Engineer: How can a small protein grip a site where a strand's backbone needs hydrogen bonds and greasy side chains lie among charged ones? The target is 26S proteasome non-ATPase regulatory subunit 4.

Its sequence: MVLESTIICVDNSDYMRNGDFLPSRLQAQQDAVSLICHSKIRSNPENNVGLLTLAKPEVLTTLTTDVGKLLSKLHQVQPKGYINLCTGIRVAHLALKHRQGKHHKMRIVIFVGSPVDDDDKEIVKLAKKFKKEKVCVDIVNFGEDAANTDKLTLFINTLNGKDGSG

The starting minibinder: MSEEERRRFKERKLRIAEAMAEAVESGDSDERKSRLFLFFGKITFLQLMKFLSGGMTEEDREIVLRVLRRKIRELREELQ

The predicted pose of the binder on its target:
Amino acid sequence: MVLESTIICVDNSDYMRNGDFLPSRLQAQQDAVSLICHSKIRSNPENNVGLLTLAKPEVLTTLTTDVGKLLSKLHQVQPKGYINLCTGIRVAHLALKHRQGKHHKMRIVIFVGSPVDDDDKEIVKLAKKFKKEKVCVDIVNFGEDAANTDKLTLFINTLNGKDGSG
Amino acid sequence: MSEEERRRFKERKLRIAEAMAEAVESGDSDERKSRLFLFFGKITFLQLMKFLSGGMTEEDREIVLRVLRRKIRELREELQ
Repeated sequence: MVLESTIICVDNSDYMRNGDFLPSRLQAQQDAVSLICHSKIRSNPENNVGLLTLAKPEVLTTLTTDVGKLLSKLHQVQPKGYINLCTGIRVAHLALKHRQGKHHKMRIVIFVGSPVDDDDKEIVKLAKKFKKEKVCVDIVNFGEDAANTDKLTLFINTLNGKDGSG
Repeated sequence: MSEEERRRFKERKLRIAEAMAEAVESGDSDERKSRLFLFFGKITFLQLMKFLSGGMTEEDREIVLRVLRRKIRELREELQ
């Protein structure tokens, strides 16, 4: 079993009050985060998880194995503002580097429930950096398909290494 | 959004939905890569999160596949 450090980035934007995902985007996200936290710790008790927000990005919990602490902080999240995806991911990366164990793989799990306005050039630049640093990223997009699908596809494809090696 | 851009968007959604359905059907998700998950409905969100976390039951899988296959069918019809 691979030992992994995971930063979960939650969307705390105003869009999260939308009820198109039951009972709201916010609650559906929080339920999903709970499942992931429990699964990561259950699969290997040495796995650790941290939590941050994407709107006015800040770290809510540094890497820990304490699921109760994670969920307590998660429940304090209130929707306000708009996400800054690239800034949030840079904060997540710093948090991973700060807590990087000897053998931990680095993963970021990003929940996006609002439109991504970040420039494509910045998105590509960040993806290339994370590919080089061997950071794996999972993006969970729910809602705003028309705004987000192209940008998020670009990010993930770049991360997975379809640049020319030249 | 132009009609051509709208069509390309639908084609991309279709390919992603087909890939998700195949992954769910086979039970194969490669955690060693970066992954994009697009969610199309209230019920499948939690079941797909179980897939990501490794806790999907056969009942969950069946529900998710039904929703994905319906969406795939709808997208194919819109592209005809």

Analyst: The binder pairs a strand with target residues Val137 to Asn141. Its first helix lies near target Thr149, its second near target Phe21 and Ala32. All structures and outcomes here are computed, with nothing measured.

Engineer: Is predicted binding worse or better with p.Phe9Leu/p.Lys42Gln?

Analyst: Better, so both replacements stay. In the first helix, Leu9 keeps target Ala146 and Thr149 but leaves Asp145. In the second, Gln42 gives up target Asp20 and hydrogen-bonds to the backbone of Leu22. Either change could be responsible.

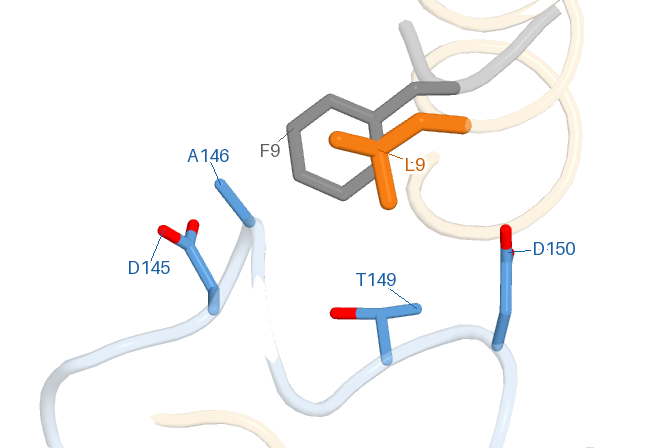
The p.Phe9Leu replacement near target Asp145, Ala146 and Thr149, with the old side chain gray, the new orange and target residues blue. In every panel, a dashed line is a polar contact in that particular model; the text goes by what most predictions agree on, which may be fewer bonds.

Engineer: If the binder carried p.Leu36Met/p.Phe37Met, would its modelled binding get stronger?

Analyst: No, it would weaken, so neither is kept. The strand stays paired, but Met36 trades target Ile156 for Asn141, and Met37 loses target Val140. Flexible methionines may fit these nonpolar surfaces less snugly.

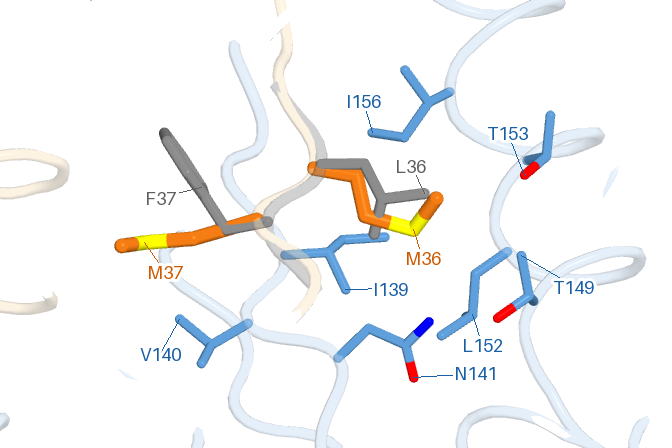
The p.Leu36Met/p.Phe37Met pair beside target Ile139, Val140 and Ile156.

Engineer: Is p.Lys33Arg/p.Ser34Gly a gain-of-affinity change?

Analyst: Yes, predicted affinity improves greatly, and both carry forward. Loop residue Arg33 hydrogen-bonds to the backbones of target Lys134 and Val137, where lysine only grazed the surface. Gly34 loses serine's bond to Val137, but its flexibility may let the neighboring backbone settle into place.

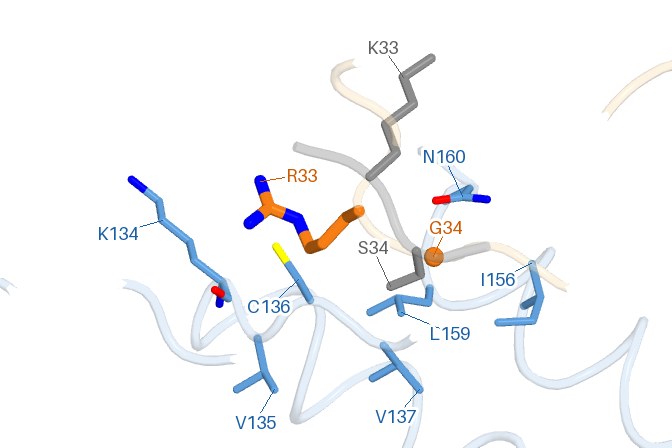
The p.Lys33Arg/p.Ser34Gly pair with target Lys134, Val137 and Asn160.

Engineer: Is p.Leu38Ile/p.Phe39Gly/p.Met49Thr an improvement or a regression over the best design so far?

Analyst: A predicted improvement, and all three stay. Ile38 loosens from target Asn141, while Gly39 sheds the ring's contacts and bonds to that residue's backbone. Thr49 trades target Phe111 and Val140 for Leu35. Binder Phe45 gains target Phe21 and Phe111, perhaps because smaller neighbors make room.

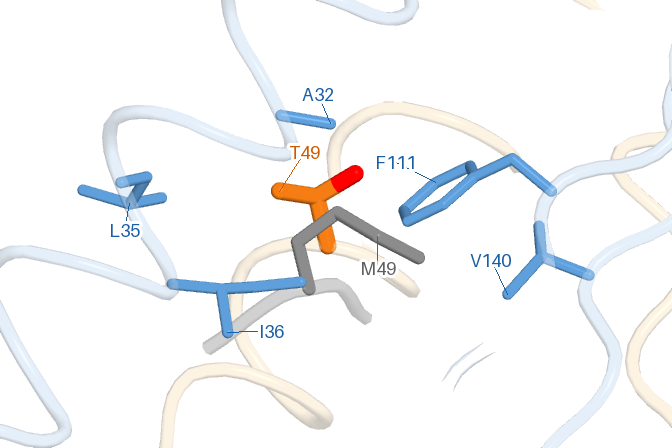
The p.Met49Thr replacement among target Ala32, Leu35 and Phe111.

Engineer: True or false: p.Arg12Leu/p.Arg32Phe/p.Leu52Ile would boost affinity.

Analyst: False; computed affinity falls sharply, and the candidate is dropped. Leu12 cannot keep arginine's salt bridge to target Asp150, a plausible cost. Ile52 also withdraws from target Asp138, although Phe32 gains contact with target Asn160.

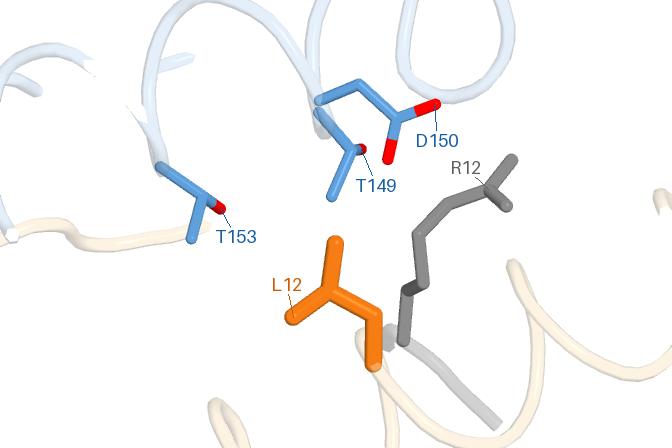
The p.Arg12Leu replacement facing target Thr149, Asp150 and Thr153.

Engineer: Does p.Lys13Arg/p.Ile38Leu/p.Phe45Leu make binding worse or better?

Analyst: Worse, by prediction. Arg13 preserves the salt bridge to target Asp145, and Leu38 regains target Asn141. But Leu45 loses target Phe21, Ala32, Phe111 and Val140, suggesting that leucine is too small for this hydrophobic patch.

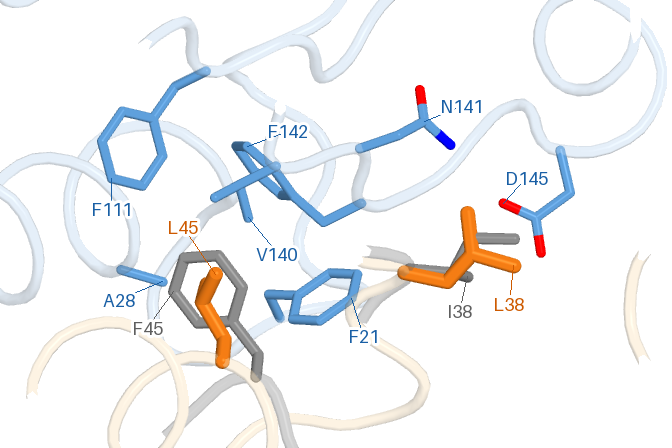
The p.Ile38Leu/p.Phe45Leu pair with target Phe21, Phe111 and Asn141.

Engineer: Would p.Lys13Ile/p.Arg33Lys/p.Ser53Ala strengthen binding?

Analyst: Yes, it is expected to, and this becomes the best design so far. Ile13 exchanges the salt bridge to target Asp145 for contact with Thr149. The restored Lys33 now bonds to the backbones of target Lys131 and Val137. Ala53 still meets target Ile36, a suitable partner for a methyl group. Their contributions cannot be separated.

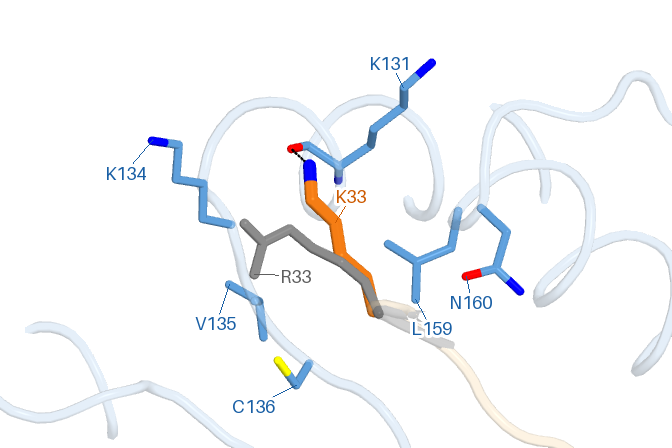
The p.Arg33Lys replacement near target Lys131, Lys134 and Leu159.

Engineer: Does p.Arg35Glu/p.Leu52Phe bring a gain in affinity?

Analyst: No, it greatly reduces predicted affinity. On the strand, Glu35 removes a like-charge pairing with target Arg107, but loses the salt bridge to target Asp138 and puts two acids together. The bulkier Phe52 adds target Val140, yet may share the blame.

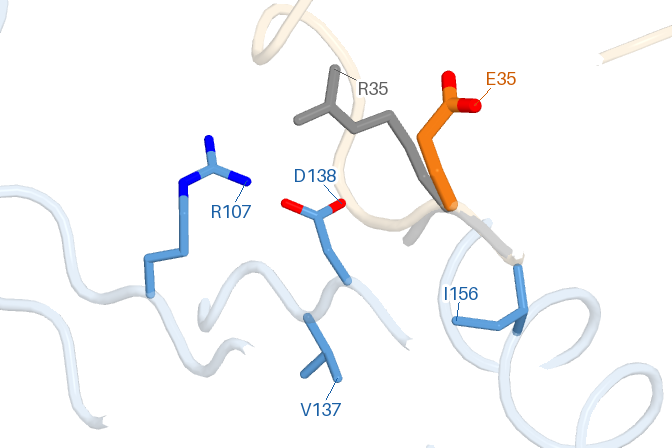
The p.Arg35Glu replacement beside target Arg107 and Asp138.

Engineer: Is p.Phe37Tyr/p.Thr49Ser/p.Ala53Trp an improvement or a regression?

Analyst: A large regression in modelled binding. Tyr37 loses target Val140, and Ser49 loses target Ile36. Trp53 reaches target Val109 and Asp138 but forfeits the backbone bond to Ser39. Binder Leu52 leaves Asp138, possibly crowded out by the large ring.

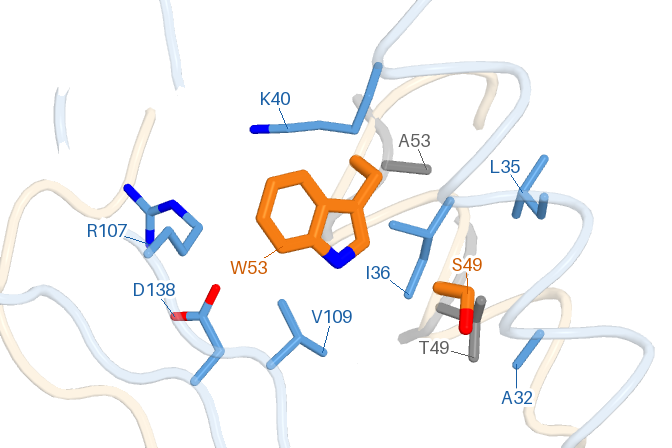
The p.Thr49Ser/p.Ala53Trp pair with target Ile36, Val109 and Asp138.

Engineer: True or false: p.Arg32Lys/p.Lys33Met would raise affinity.

Analyst: False; predicted affinity stays about level, and neither is adopted. Lys32 only brushes target Asn160. Met33 replaces the hydrogen bond to target Lys131 with packing against Lys131, Lys134 and Val135, perhaps an even exchange, while its backbone stays paired.

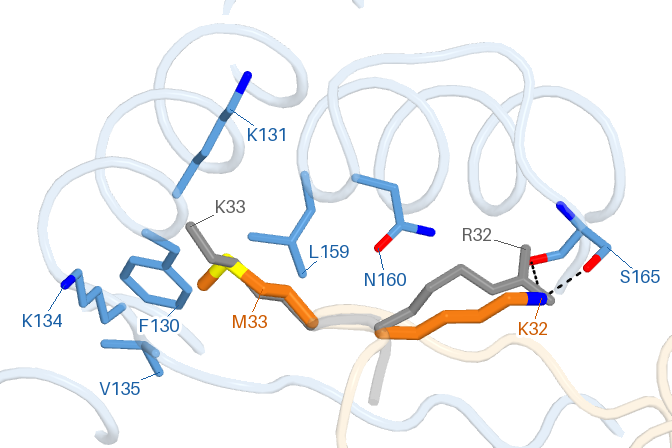
The p.Arg32Lys/p.Lys33Met pair near target Lys131, Lys134 and Asn160.

Engineer: Is binding worse or better with p.Lys33Asn/p.Phe37Ile/p.Gly39Asp?

Analyst: Much worse in the prediction. Asn33 loses the bond to target Lys131, and Ile37 no longer rests against target Val140. Asp39 puts a charge against target Phe21, probably a poor match. The backbone pairing survives, so it seems insufficient by itself.

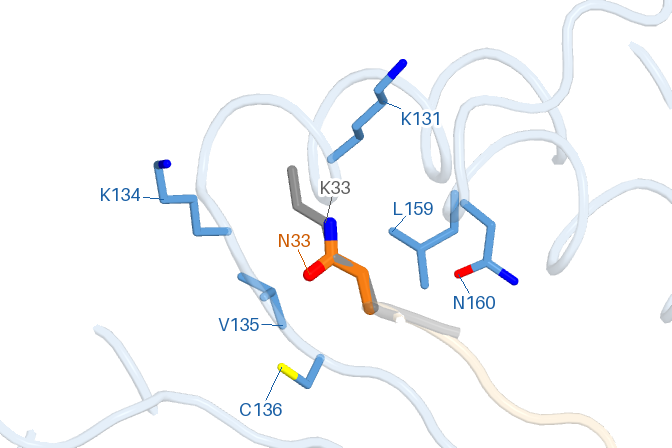
The p.Lys33Asn replacement beside target Lys131, Leu159 and Asn160.

Engineer: With p.Glu31Gly/p.Gly34Ser/p.Gly39Phe, would the binder hold more tightly?

Analyst: No, its computed binding would weaken greatly. Gly31 bonds to target Arg107, Ser34 to target Val137, and Phe39 touches target Val140, so local contacts don't explain it. Farther away, binder Arg12 and Ile13 both leave target Thr149; the restored side chains may shift how the binder sits.

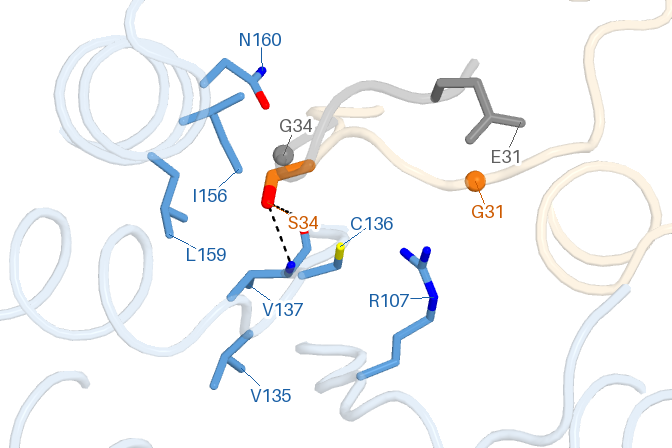
The p.Glu31Gly/p.Gly34Ser pair with target Arg107, Val137 and Leu159.

Engineer: Is p.Phe37Arg/p.Gln42Asp/p.Leu52Ile a gain-of-affinity change?

Analyst: No, expected affinity drops steeply. Arg37 loses target Val140, although Ile52 picks it up. Asp42 loses target Leu22 altogether, plausibly because its shorter, charged side chain cannot donate glutamine's hydrogen bond.

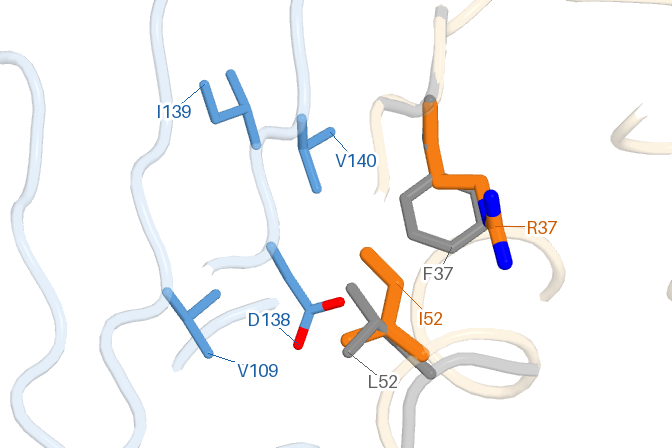
The p.Phe37Arg/p.Leu52Ile pair near target Val109, Asp138 and Val140.

Engineer: Does p.Arg12Lys/p.Arg35Lys improve on the best design so far, or regress?

Analyst: Neither; it is predicted to perform on par, so the arginines stay. Lys12 keeps the salt bridge to target Asp150. Lys35 loses the one to target Asp138, which suggests that this bridge is dispensable, at least while the position remains positive.

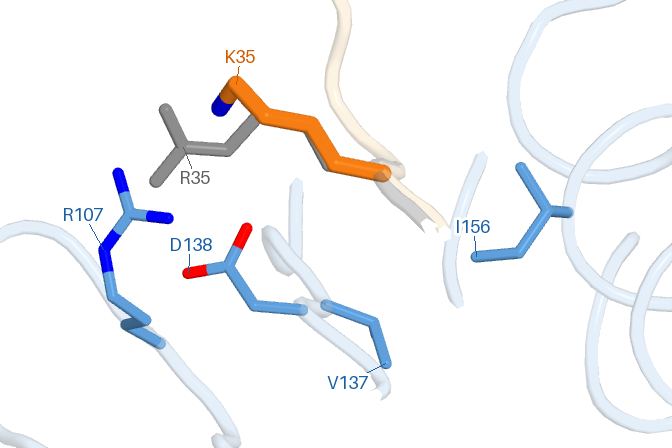
The p.Arg35Lys replacement beside target Arg107 and Asp138.

Engineer: True or false: p.Lys33Phe/p.Phe45Val/p.Ala53His would boost affinity.

Analyst: False; modelled affinity goes far down. Phe33 lies against target Lys134 and Cys136, and His53 adds target Lys40. Val45, however, retains only target Phe21 and Phe142, probably leaving much of the hydrophobic patch unfilled. Binder Gln42 also loses its hydrogen bond.

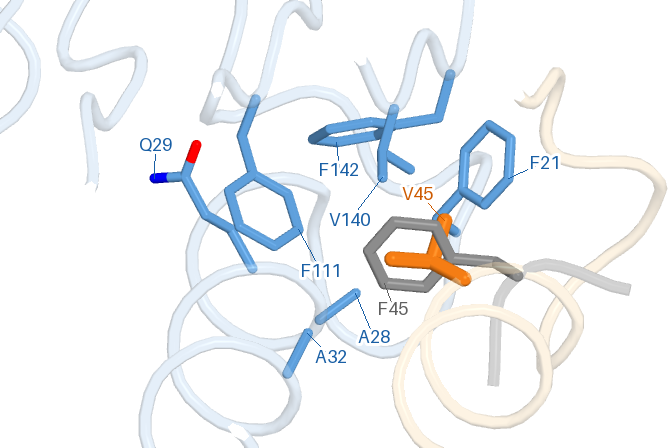
The p.Phe45Val replacement among target Phe21, Phe111 and Phe142.

Engineer: Does binding get worse or better with p.Ile16Glu/p.Leu36Phe/p.Phe40His?

Analyst: Far worse, as computed. Glu16 and His40 make no lasting target contact, where their predecessors made little. Phe36 keeps leucine's partners and adds target Asn141 and Thr149, while binder Ile13 loses Thr149. Crowding is possible, but the contacts give no clear cause.

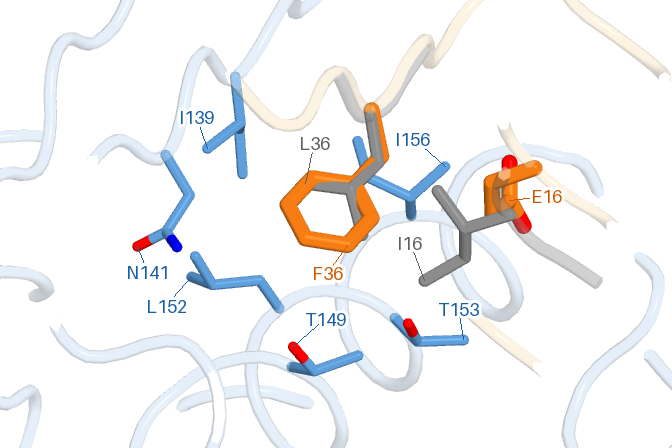
The p.Ile16Glu/p.Leu36Phe pair with target Ile139, Thr149 and Ile156.

Engineer: Would a binder carrying p.Lys33Arg/p.Phe40Trp bind more strongly?

Analyst: No, it is predicted to weaken. Arg33 moves its hydrogen bond from target Lys131 to Lys134, loop residue Trp40 merely skims target Phe21, and binder Ile13 loses target Thr149. Arginine belonged to an earlier gain, so the cost may come from tryptophan or the changed surroundings.

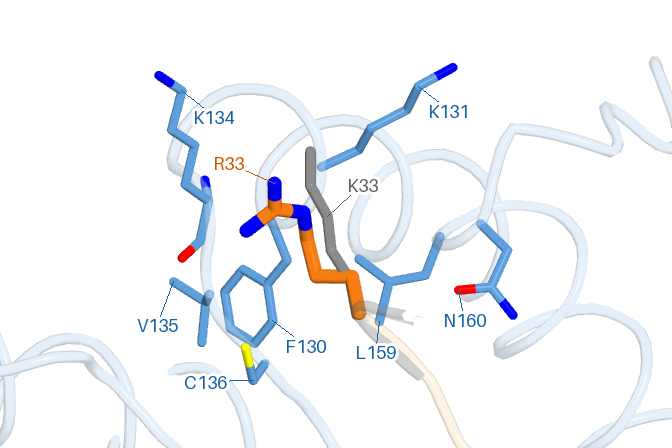
The p.Lys33Arg replacement near target Lys131, Lys134 and Cys136.

Engineer: Does p.Ile16Asn/p.Lys33Leu/p.Phe45Met increase affinity?

Analyst: No, it reduces predicted affinity. Asn16 has no stable target partner, and Leu33 touches target Lys131 without hydrogen-bonding to it. Met45 covers much of the ring's patch but misses target Ala32 and Val140, again hinting that a broad aromatic face fits better.

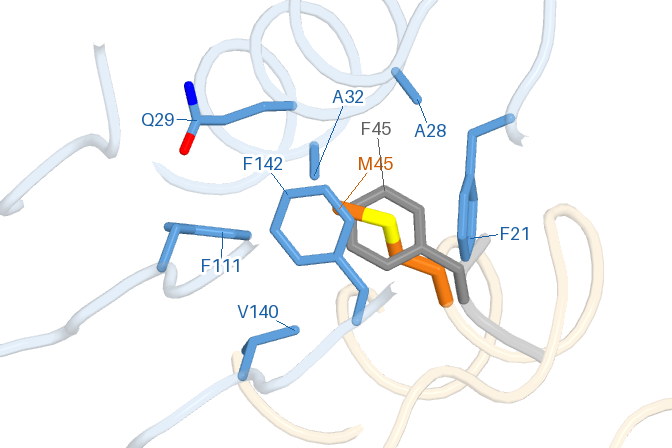
The p.Phe45Met replacement among target Phe21, Ala32 and Val140.

Engineer: Which design is best overall?

Analyst: The one carrying p.Phe9Leu/p.Lys13Ile/p.Ser34Gly/p.Leu38Ile/p.Phe39Gly/p.Lys42Gln/p.Met49Thr/p.Ser53Ala. It is predicted to bind far better than the start, with a confidently modelled interface.

Its sequence: MSEEERRRLKERILRIAEAMAEAVESGDSDERKGRLFIGFGQITFLQLTKFLAGGMTEEDREIVLRVLRRKIRELREELQ

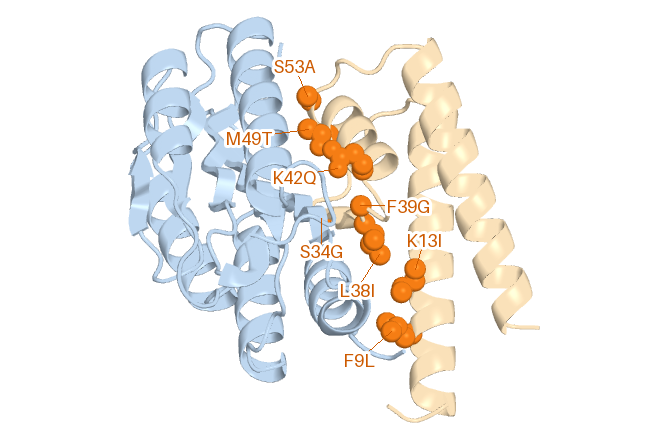
The whole final complex, with the target pale blue, the binder pale orange and side chains that differ from the start as orange spheres.

Engineer: What does this target want from a binder?

Analyst: The predictions favor a backbone paired along target Val137, Ile139 and Asn141, with binder Leu36 and Phe37 supplying hydrophobic contact and glycines at 34 and 39 flanking them. On the binder's second helix, they favor aromatic Phe45 in the patch around target Phe21, Phe111 and Phe142, a hydrogen-bonding Gln42, and compact Thr49 and Ala53. On the first, they favor a positive residue at 12 facing target Asp150, with aliphatic side chains at 9 and 13. Binder position 33 accepts lysine or methionine, and 35 arginine or lysine.

The candidates that fare poorly include those that replace binder Phe37 or Phe45, put acids at 35, 39 or 42, or add rings at 36 or 53. Since the replacements come in groups, each preference is an inference, and extra contacts alone do not promise better predicted binding.